# Fitting a nanobody to a helical face of a PTS IIA subunit

How can one binder satisfy a surface that mixes greasy side chains with histidines, acids and bases? Covering nonpolar groups is usually favorable, but a polar group that loses its water needs a new partner. This is the problem posed by a largely helical site on the PTS system lactose/cellobiose-specific IIA subunit from Amedibacillus dolichus.

Target sequence: MNGLEEVCFSIISTVGAARSCFVEAIDAILEKNEEKCKNLMKDGDEMMLEGHRAHAQLIAQEACGNNVQCTLLLLHAEDQLMSCETIKIIAEKFIYMYHLNNN

Starting nanobody (VHH): QVQLQESGGGLVQPGGSLTLSCAASGYTFSDNTMGWFRQAPGKENEGVAAISHDGSDTTYADSVKGRFTISRDNAKDTVYLRMNSLKPEDTAIYYCASLVIILRESRIEIYWGQGTQVTVSS

Modelled complex:
Amino acid sequence: MNGLEEVCFSIISTVGAARSCFVEAIDAILEKNEEKCKNLMKDGDEMMLEGHRAHAQLIAQEACGNNVQCTLLLLHAEDQLMSCETIKIIAEKFIYMYHLNNN
Amino acid sequence: QVQLQESGGGLVQPGGSLTLSCAASGYTFSDNTMGWFRQAPGKENEGVAAISHDGSDTTYADSVKGRFTISRDNAKDTVYLRMNSLKPEDTAIYYCASLVIILRESRIEIYWGQGTQVTVSS
């Protein structure tokens, strides 16, 4: 019962942290700090994986016939996942451009 | 490439027990949720049980709660379904499934095994 809210908060918290890592990675590569960028991208990926694991728990519940109620909190968790993926793609593009312009 | 291979199906009398196994390869098994699905003749595919990547969270269909137990051994890249108190309505093809996280694309993809037959009959 309380599990849905707990999972949604876990997704939002973990994915939000991941998104912040990717934004900071962009800042780091713009400052030409390759090591900081690499570490932030790694940290972001680890948190994003945790967020997806929590999300998979909801998919599994629904697959077993235990309906997952669509709430505003769940919708927010879902939009945070998509937002984080988008920011990661953008960070990767900045890293790619950095390497094109620097050795 | 993700590969899932089920084993352990067979014919069993009502009230009997079976344990299904599913060996996984071609990906990082320990990152991903695993599940068992079944399809009975004339019925749609249904989820039976699922287990989180580290085994800490399990989910069961109401029809099997208390009778079936899902478990996993991440050292052997294997997921199990222990089925007790089997009933004729448990007769189905049982499929192993993996909810594989595609991190680069921010999505989950489901991969399926080939299935193993379980028949519960006198």
């Amino acid at each position: 019962m309380n599990g849905l809210e707990e999972v949604c908060f876990s997704i939002i918290s973990t994915v939000g942290a991941a998104r912040s890592c990717f934004v900071e990675a962009i800042d780091a590569i713009l400052e030409k700090n390759e090591e900081k960028c690499k570490n932030l991208m790694k940290d972001g990926d680890e948190m994003m994986l945790e967020g997806h694991r929590a999300h998979a728990q909801l998919i599994a519940q629904e697959a077993c016939g235990n309906n997952v109620q669509c709430t505003l909190l769940l919708l927010h968790a879902e939009d945070q996942l998509m937002s984080c993926e988008t920011i990661k793609i953008i960070a990767e593009k900045f890293i790619y451009m950095y390497h094109l312009n620097n050795n | 490439q993700v590969q899932l291979q089920e084993s352990g199906g067979g014919l069993v009398q009502p009230g009997g027990s079976l344990t299904l196994s599913c060996a996984a390869s071609g990906y990082t098994f320990s990152d991903n949720t695993m599940g068992w699905f079944r399809q009975a003749p004339g019925k749609e595919n249904e989820g039976v049980a699922a287990i989180s990547h580290d085994g800490s969270d399990t989910t069961y269909a109401d029809s099997v709660k208390g009778r079936f137990t899902i478990s996993r051994d991440n050292a052997k890249d294997t997921v199990y379904l222990r089925m007790n108190s089997l009933k004729p309505e448990d007769t189905a093809i049982y499929y192993c499934a993996s909810l594989v996280i595609i991190l680069r694309e921010s999505r989950i993809e489901i991969y399926w095994g080939q299935g193993t037959q379980v028949t519960v009959s006198s």

All structures and binding outcomes here come from computed models of the complex, not from measurements. Residues are numbered sequentially along each chain, without an antibody scheme. Every replacement is made in the best nanobody so far, called the template.

## 1. I108E

Problem: Ile108, in the binder's CDR3 loop, rests against target Ala56 and Ile59. Is the I108E variant predicted to be a stronger binder?

Solution: Yes, stronger, and it becomes the template. Glu108 hydrogen-bonds to target His52 and His55, which probably offsets the lost nonpolar contact. Elsewhere, binder Arg104 gives up a salt bridge to target Glu92.

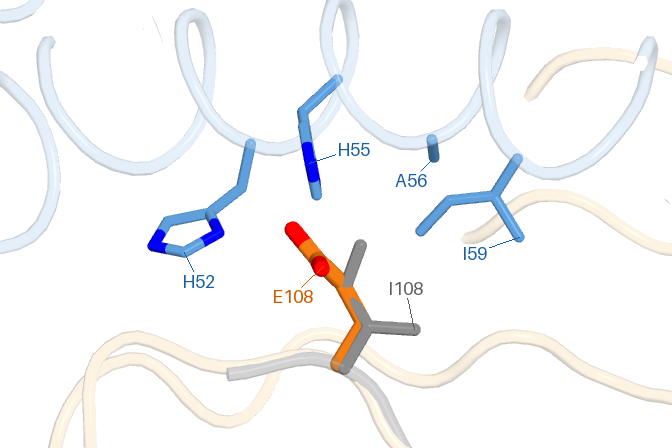
I108E, with the old side chain in gray, the new one in orange, and target His52, His55, Ala56 and Ile59 in blue. Throughout, dashed lines are the polar contacts of just the one model drawn; the text counts only contacts that most of the models share.

## 2. I101Y and S106F

Problem: In CDR3, Ile101 touches target Leu49, His52 and Arg53, while Ser106 touches target Glu85. What are I101Y and S106F likely to do to binding?

Solution: Likely enhance it, so both enter the template. Tyr101 hydrogen-bonds to target His52 and Glu85, and Phe106 spreads over target Met48, Glu85, Lys88 and Ile89. The gain could come from the polar bonds, the broader packing or both.

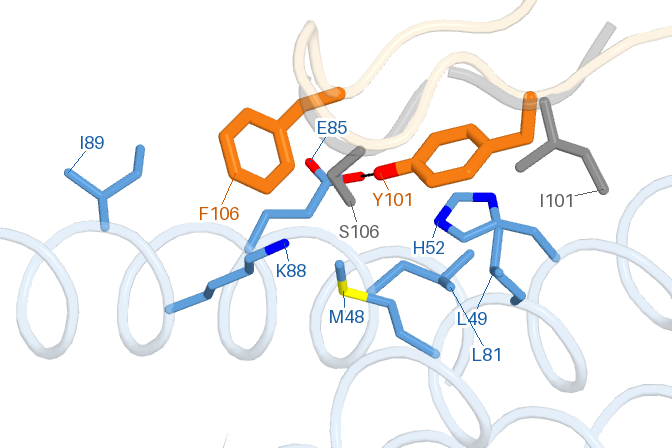
I101Y and S106F beside target Met48, Leu49, His52, Glu85, Lys88 and Ile89.

## 3. S56G and D57T

Problem: In CDR2, Ser56 has no lasting target contact, and Asp57 leans on target Gln57. Would S56G and D57T be worth keeping for binding purposes?

Solution: Not especially; predicted binding barely changes, and the template stays. Gly56 finds no partner either, and Thr57 simply takes over the contact with the glutamine.

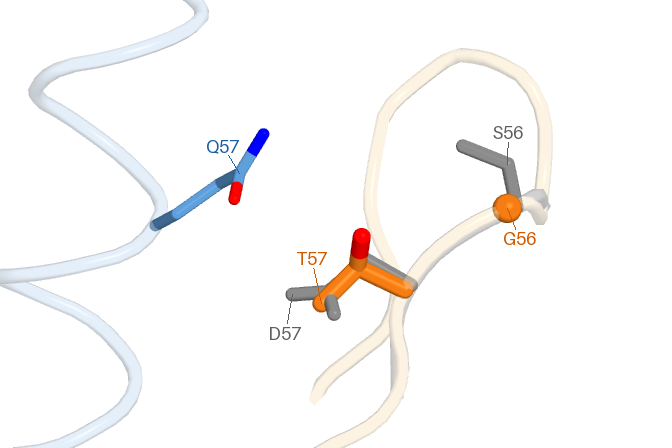
S56G and D57T with target Gln57.

## 4. D57S and L103W

Problem: Binder Asp57 meets target Gln57, and Leu103 in CDR3 lies against target Asp45, Met48 and Leu49. Does D57S with L103W make a stronger binder?

Solution: No, it is predicted to be weaker and is set aside. Ser57 only grazes the glutamine, while Trp103 contacts target Met48 and Lys88, both of which binder Phe106 loses. The two rings may compete for one surface, though neither replacement is isolated.

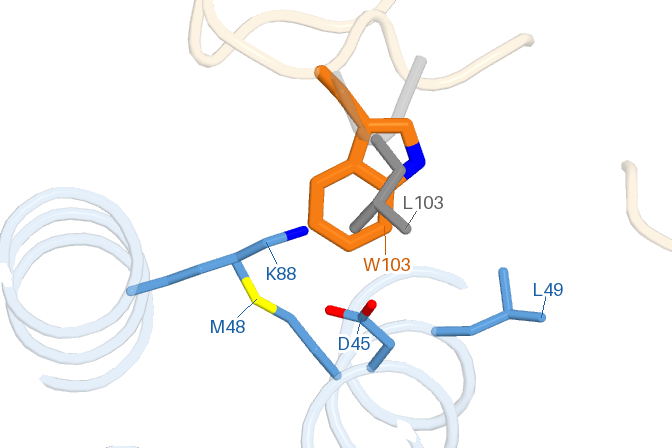
L103W among target Asp45, Met48, Leu49 and Lys88.

## 5. D57T

Problem: The template still has Asp57 against target Gln57. What is D57T alone likely to do to binding?

Solution: Likely nothing, so the template is unchanged. Thr57 hardly reaches the glutamine, suggesting that neither this contact nor the negative charge contributes much.

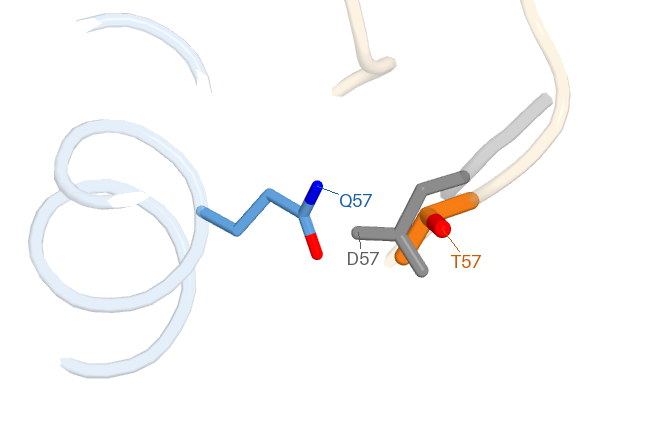
D57T next to target Gln57.

## 6. D57T and Y101F

Problem: Binder Asp57 touches target Gln57, and binder Tyr101 hydrogen-bonds to target His52 and Glu85. If D57T and Y101F were adopted, would they be worth keeping?

Solution: No, predicted binding declines. Phe101 lies against target Met48 and His52 but lacks the hydroxyl that makes both hydrogen bonds. Since D57T alone is neutral, that missing polar tip is the likely cause.

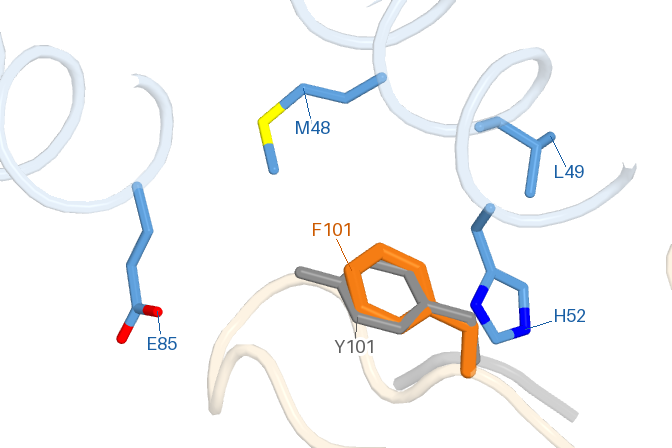
Y101F with target Met48, Leu49, His52 and Glu85.

## 7. Y101V and E108A

Problem: Between them, binder Tyr101 and Glu108 hydrogen-bond to target His52, His55 and Glu85. Is the design with Y101V and E108A a stronger binder?

Solution: No, it is predicted to be far weaker and is dropped. Val101 touches only target His52, and Ala108 makes no steady contact. Shortening both side chains probably leaves this polar patch without partners, although the cost cannot be divided between them.

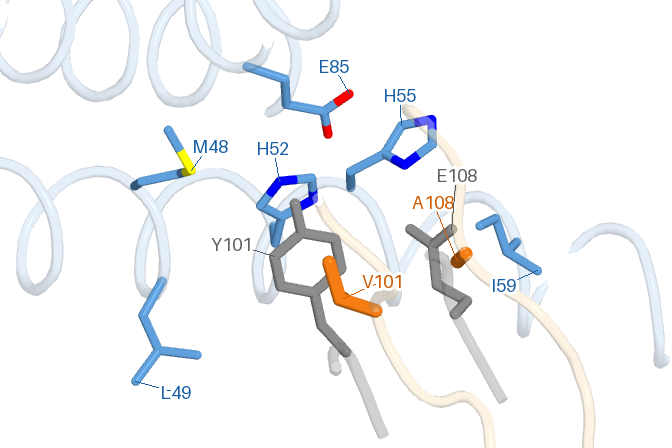
Y101V and E108A facing target Leu49, His52, His55, Ile59 and Glu85.

## 8. L99G

Problem: Leu99, early in CDR3, covers target Ala56 and Ile59. What is L99G likely to do to binding?

Solution: Likely diminish it, so leucine stays. Gly99 has no stable contact, and binder Glu108 also loses touch with target Ile59. Uncovering this nonpolar spot seems to cost more than binder Asp57 gains by newly reaching target Met1.

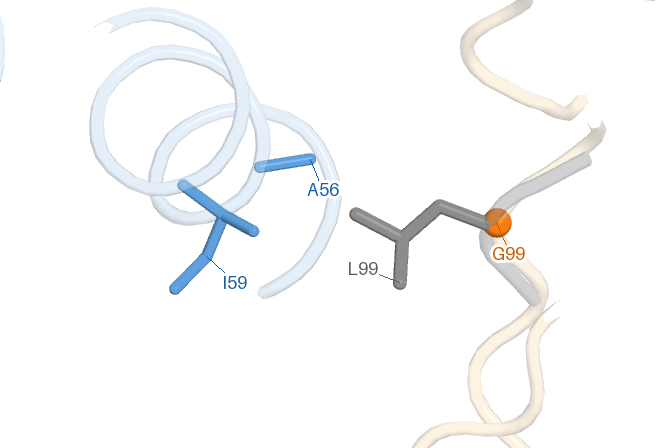
L99G opposite target Ala56 and Ile59.

## 9. D31W and F106N

Problem: Asp31 in CDR1 just brushes target Arg53, while binder Phe106 covers target Met48, Glu85, Lys88 and Ile89. Would D31W and F106N be worth adopting?

Solution: No, modelled binding declines. Trp31 reaches target Leu49, and Asn106 hydrogen-bonds to target Lys88 but misses Met48 and Ile89. Binder Tyr101 also loses both hydrogen bonds. Losing the phenyl ring is a plausible cause, but the tryptophan may share the blame.

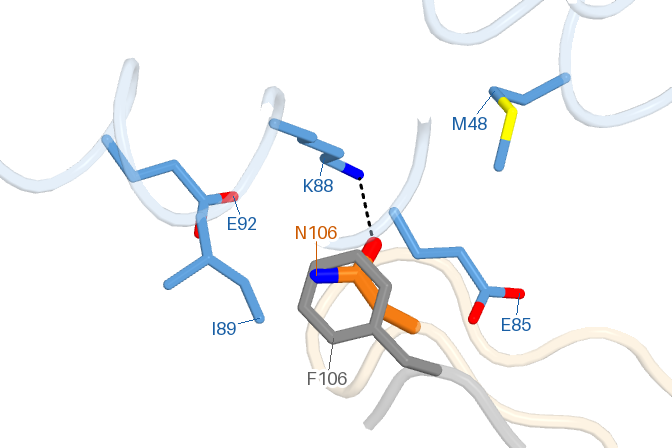
F106N with target Met48, Glu85, Lys88, Ile89 and Glu92.

## 10. D31V

Problem: Binder Asp31 has only a glancing contact with target Arg53 in this template. Is the D31V variant a stronger binder?

Solution: No, it is predicted to bind about as well and is not retained. Val31 is just as loosely engaged with the arginine, so there is apparently little to gain or lose.

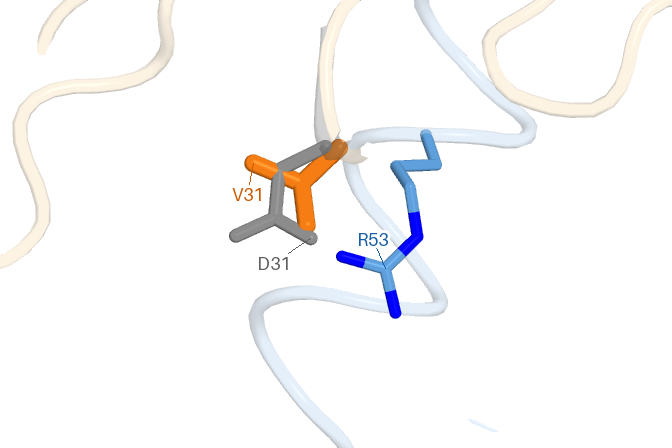
D31V near target Arg53.

## 11. L99F and L103I

Problem: Binder Leu99 sits on target Ala56 and Ile59, and binder Leu103 on target Asp45, Met48 and Leu49. What are L99F and L103I likely to do to binding?

Solution: Likely diminish it, so both leucines remain. Phe99 meets target Ile59 and Ala60, while Ile103 keeps only target Asp45. Binder Tyr101 also loses its bond to target His52. Thinner packing around target Met48 may be responsible, but the two replacements are not separated.

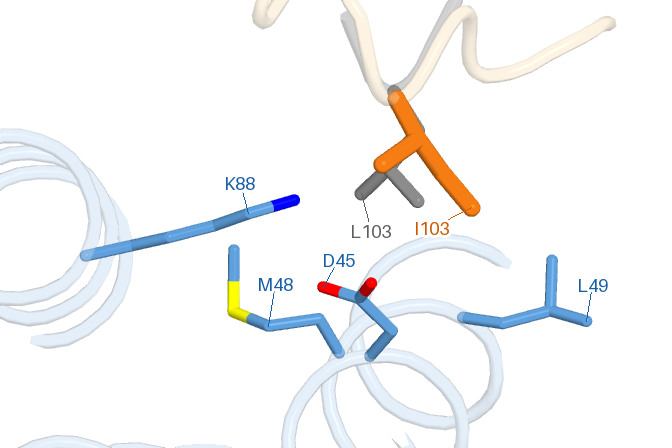
L103I beside target Asp45, Met48, Leu49 and Lys88.

## 12. D31M and A50V

Problem: Binder Asp31 skims target Arg53, and Ala50 in CDR2 scarcely reaches target Ala60 and Cys64. Would D31M and A50V be worth keeping?

Solution: Not especially; computed binding barely changes, and neither is kept. Met31 stays marginal. Val50 settles against target Ala60, but binder Tyr60 loses its backbone hydrogen bond to target Asn66, perhaps an even trade.

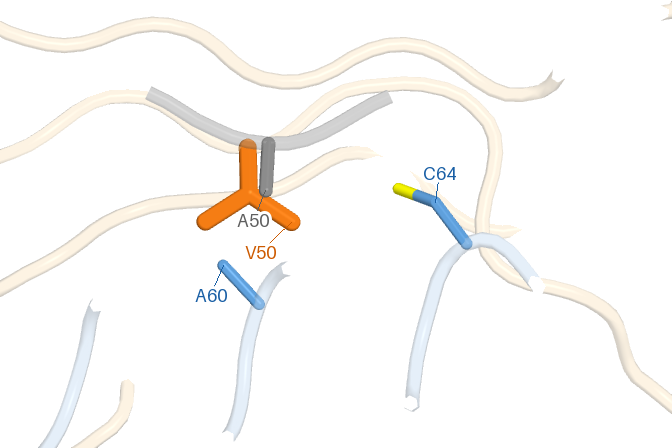
A50V with target Ala60 and Cys64.

## 13. E108P

Problem: Binder Glu108 hydrogen-bonds to target His52 and His55 and touches Ile59. Is the E108P variant a stronger binder?

Solution: No, it is expected to bind about as well, and glutamate stays. Pro108 only grazes target His55, but binder Tyr101 now bonds to that histidine in place of target His52 and Glu85. This rearrangement may compensate; in any case, the glutamate's bonds appear replaceable.

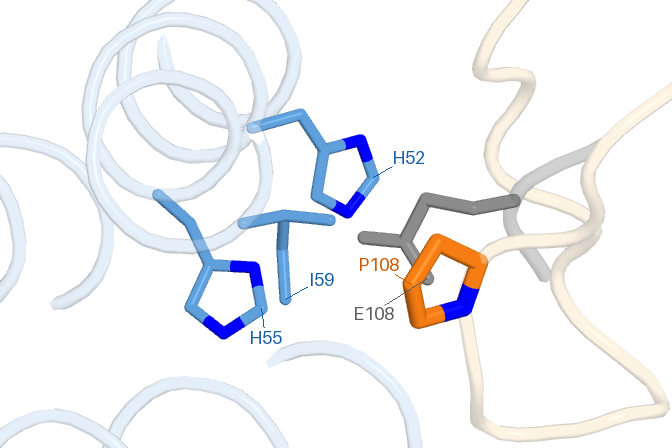
E108P alongside target His52, His55 and Ile59.

## 14. L103F

Problem: Binder Leu103 contacts target Asp45, Met48 and Leu49. What is L103F likely to do to binding?

Solution: Likely diminish it, so the template stands. Phe103 takes over target Met48, Glu85, Lys88 and Ile89, and binder Phe106 shifts toward target Met82. Binder Arg104 regains its salt bridge to target Glu92, while binder Tyr101 loses its bond to target His52. These mixed changes do not clearly explain the decline.

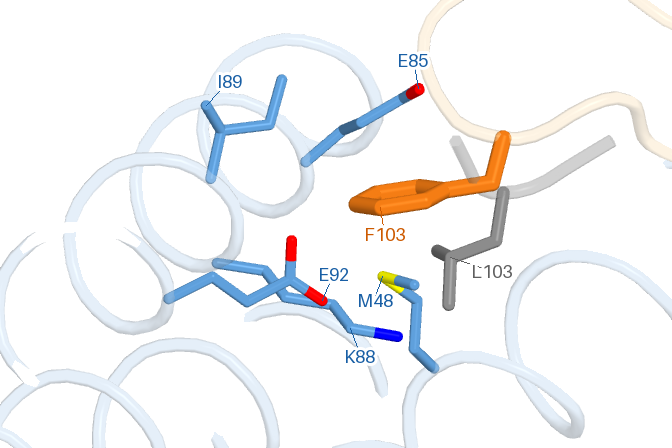
L103F, with the old binder laid onto the new pose, near target Met48, Glu85, Lys88, Ile89 and Glu92.

## 15. Y101R and L103Y

Problem: Binder Tyr101 bonds to target His52 and Glu85, and binder Leu103 rests on target Asp45, Met48 and Leu49. If Y101R and L103Y were adopted, would they be worth keeping?

Solution: Yes, predicted binding improves, and both join the template. Arg101 lies along target His52 and Leu81 and forms a salt bridge with Glu85. Tyr103 covers target Met48, Glu85, Lys88 and Ile89 and hydrogen-bonds to Glu92. Binder Arg104 also pairs with target Glu92, and binder Phe106 moves toward target Met82.

The arrangement resembles that of L103F, so better partners for the two target glutamates may make the difference. Neither replacement can be credited alone.

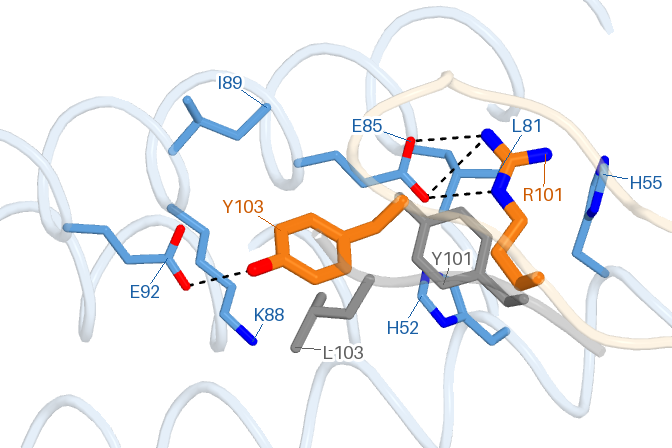
Y101R and L103Y, with the old binder laid onto the new pose, near target His52, Leu81, Glu85, Lys88, Ile89 and Glu92.

## 16. F106P

Problem: Binder Phe106 now lies across target Met82, Glu85, Thr86 and Ile89. Is the F106P variant a stronger binder?

Solution: No, it is predicted to be much weaker and is discarded. Pro106 retains only target Met82 and Glu85. Binder Tyr103 loses some packing, and binder Arg101 comes close to the like charge of target Lys88. The phenyl ring probably both fills space and supports its neighbors, while proline may also distort the loop.

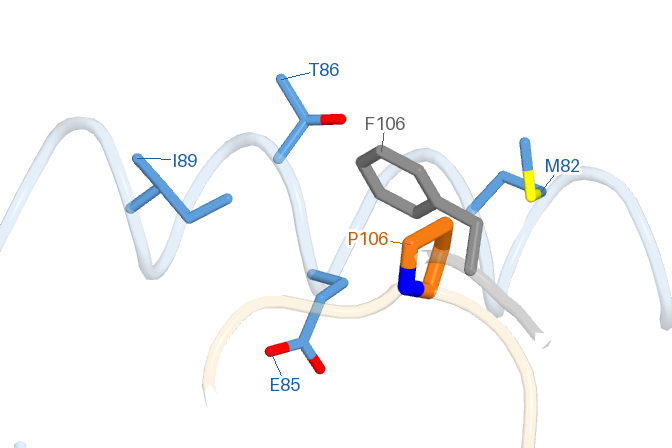
F106P against target Met82, Glu85, Thr86 and Ile89.

## 17. H53F and L99F

Problem: His53 in the binder's CDR2 leans on target Arg53, and binder Leu99 on target Ala56 and Ile59. What are H53F and L99F likely to do to binding?

Solution: Likely nothing, and neither is carried forward. Phe53 keeps the arginine contact, and Phe99 touches target Ile59 and Ala63. Each seems to exchange one adequate packing surface for another.

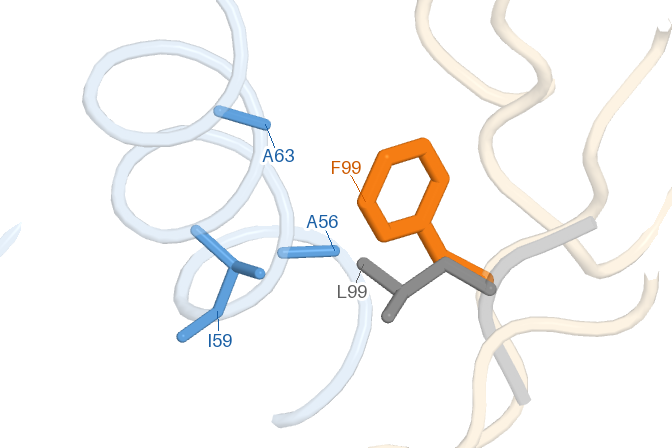
L99F with target Ala56, Ile59 and Ala63.

## 18. D31R and D57N

Problem: In this template, binder Asp31 touches target Leu49 and forms a salt bridge with Arg53, while binder Asp57 meets target Gln57. Would D31R and D57N be worth adopting?

Solution: No, predicted binding declines. Asn57 keeps its contact, but Arg31 has only a backbone hydrogen bond to target Arg53, and binder Thr59 loses a hydrogen bond to target Gln61. Reversing the charge beside an arginine is the likelier cause, though it is not tested alone.

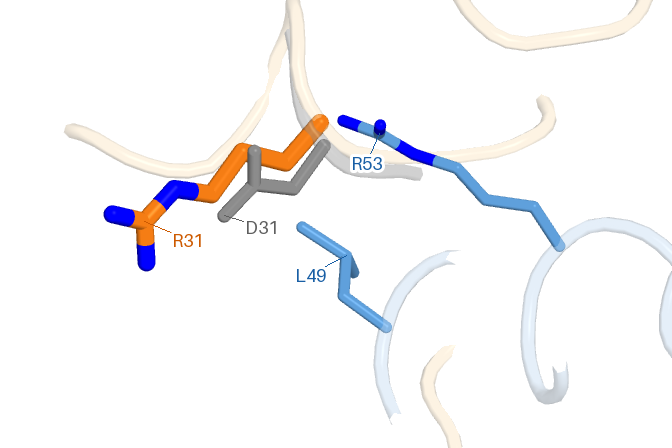
D31R near target Leu49 and Arg53.

## The resulting nanobody

Design 15 is the best overall. It carries I108E, S106F, L103Y and Y101R (following I101Y), and it is predicted to bind far better than the start, with a confidently modelled interface.

Final sequence: QVQLQESGGGLVQPGGSLTLSCAASGYTFSDNTMGWFRQAPGKENEGVAAISHDGSDTTYADSVKGRFTISRDNAKDTVYLRMNSLKPEDTAIYYCASLVRIYREFREEIYWGQGTQVTVSS

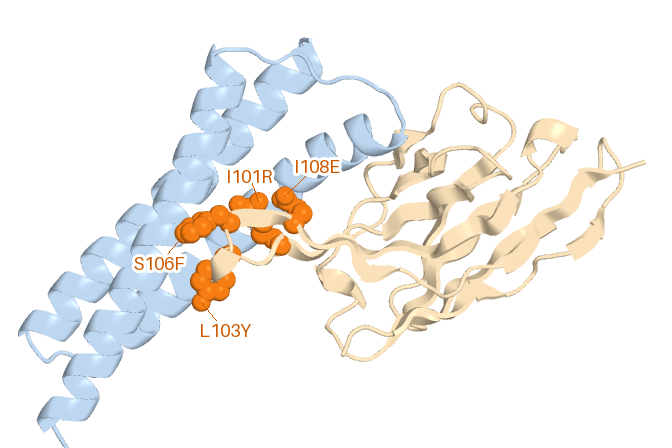
The whole final complex, with the target in pale blue, the binder in pale orange and the side chains that differ from the start as orange spheres.

## What this target wants

The predictions favor a CDR3 that combines broad packing with polar partners. Binder position 101 does best with a long, polar-tipped side chain that reaches the target's His52, His55 and Glu85 patch. Phenylalanine suits position 106, over target Met82 and Ile89. Tyr103, favored in combination with Arg101, joins Arg104 in engaging target Glu92. Position 99 needs nonpolar bulk against target Ile59. At 108, glutamate facing target His55 improves on isoleucine, although proline does about as well alongside Tyr101.

Outside CDR3, binder Phe37, Gly47, Thr59 and Tyr60 hold the target stretch from Gln61 to Asn66, though no replacement tests them. Binder Asp31 pairs with target Arg53, and the CDR2 replacements tried bring no predicted gain.

The models disfavor glycine at 99, proline at 106, phenylalanine in place of Tyr101 or Leu103, and shortening 101 and 108 together. Less certainly, because each comes with a second replacement, they also argue against tryptophan or isoleucine at 103, asparagine at 106 and arginine at 31.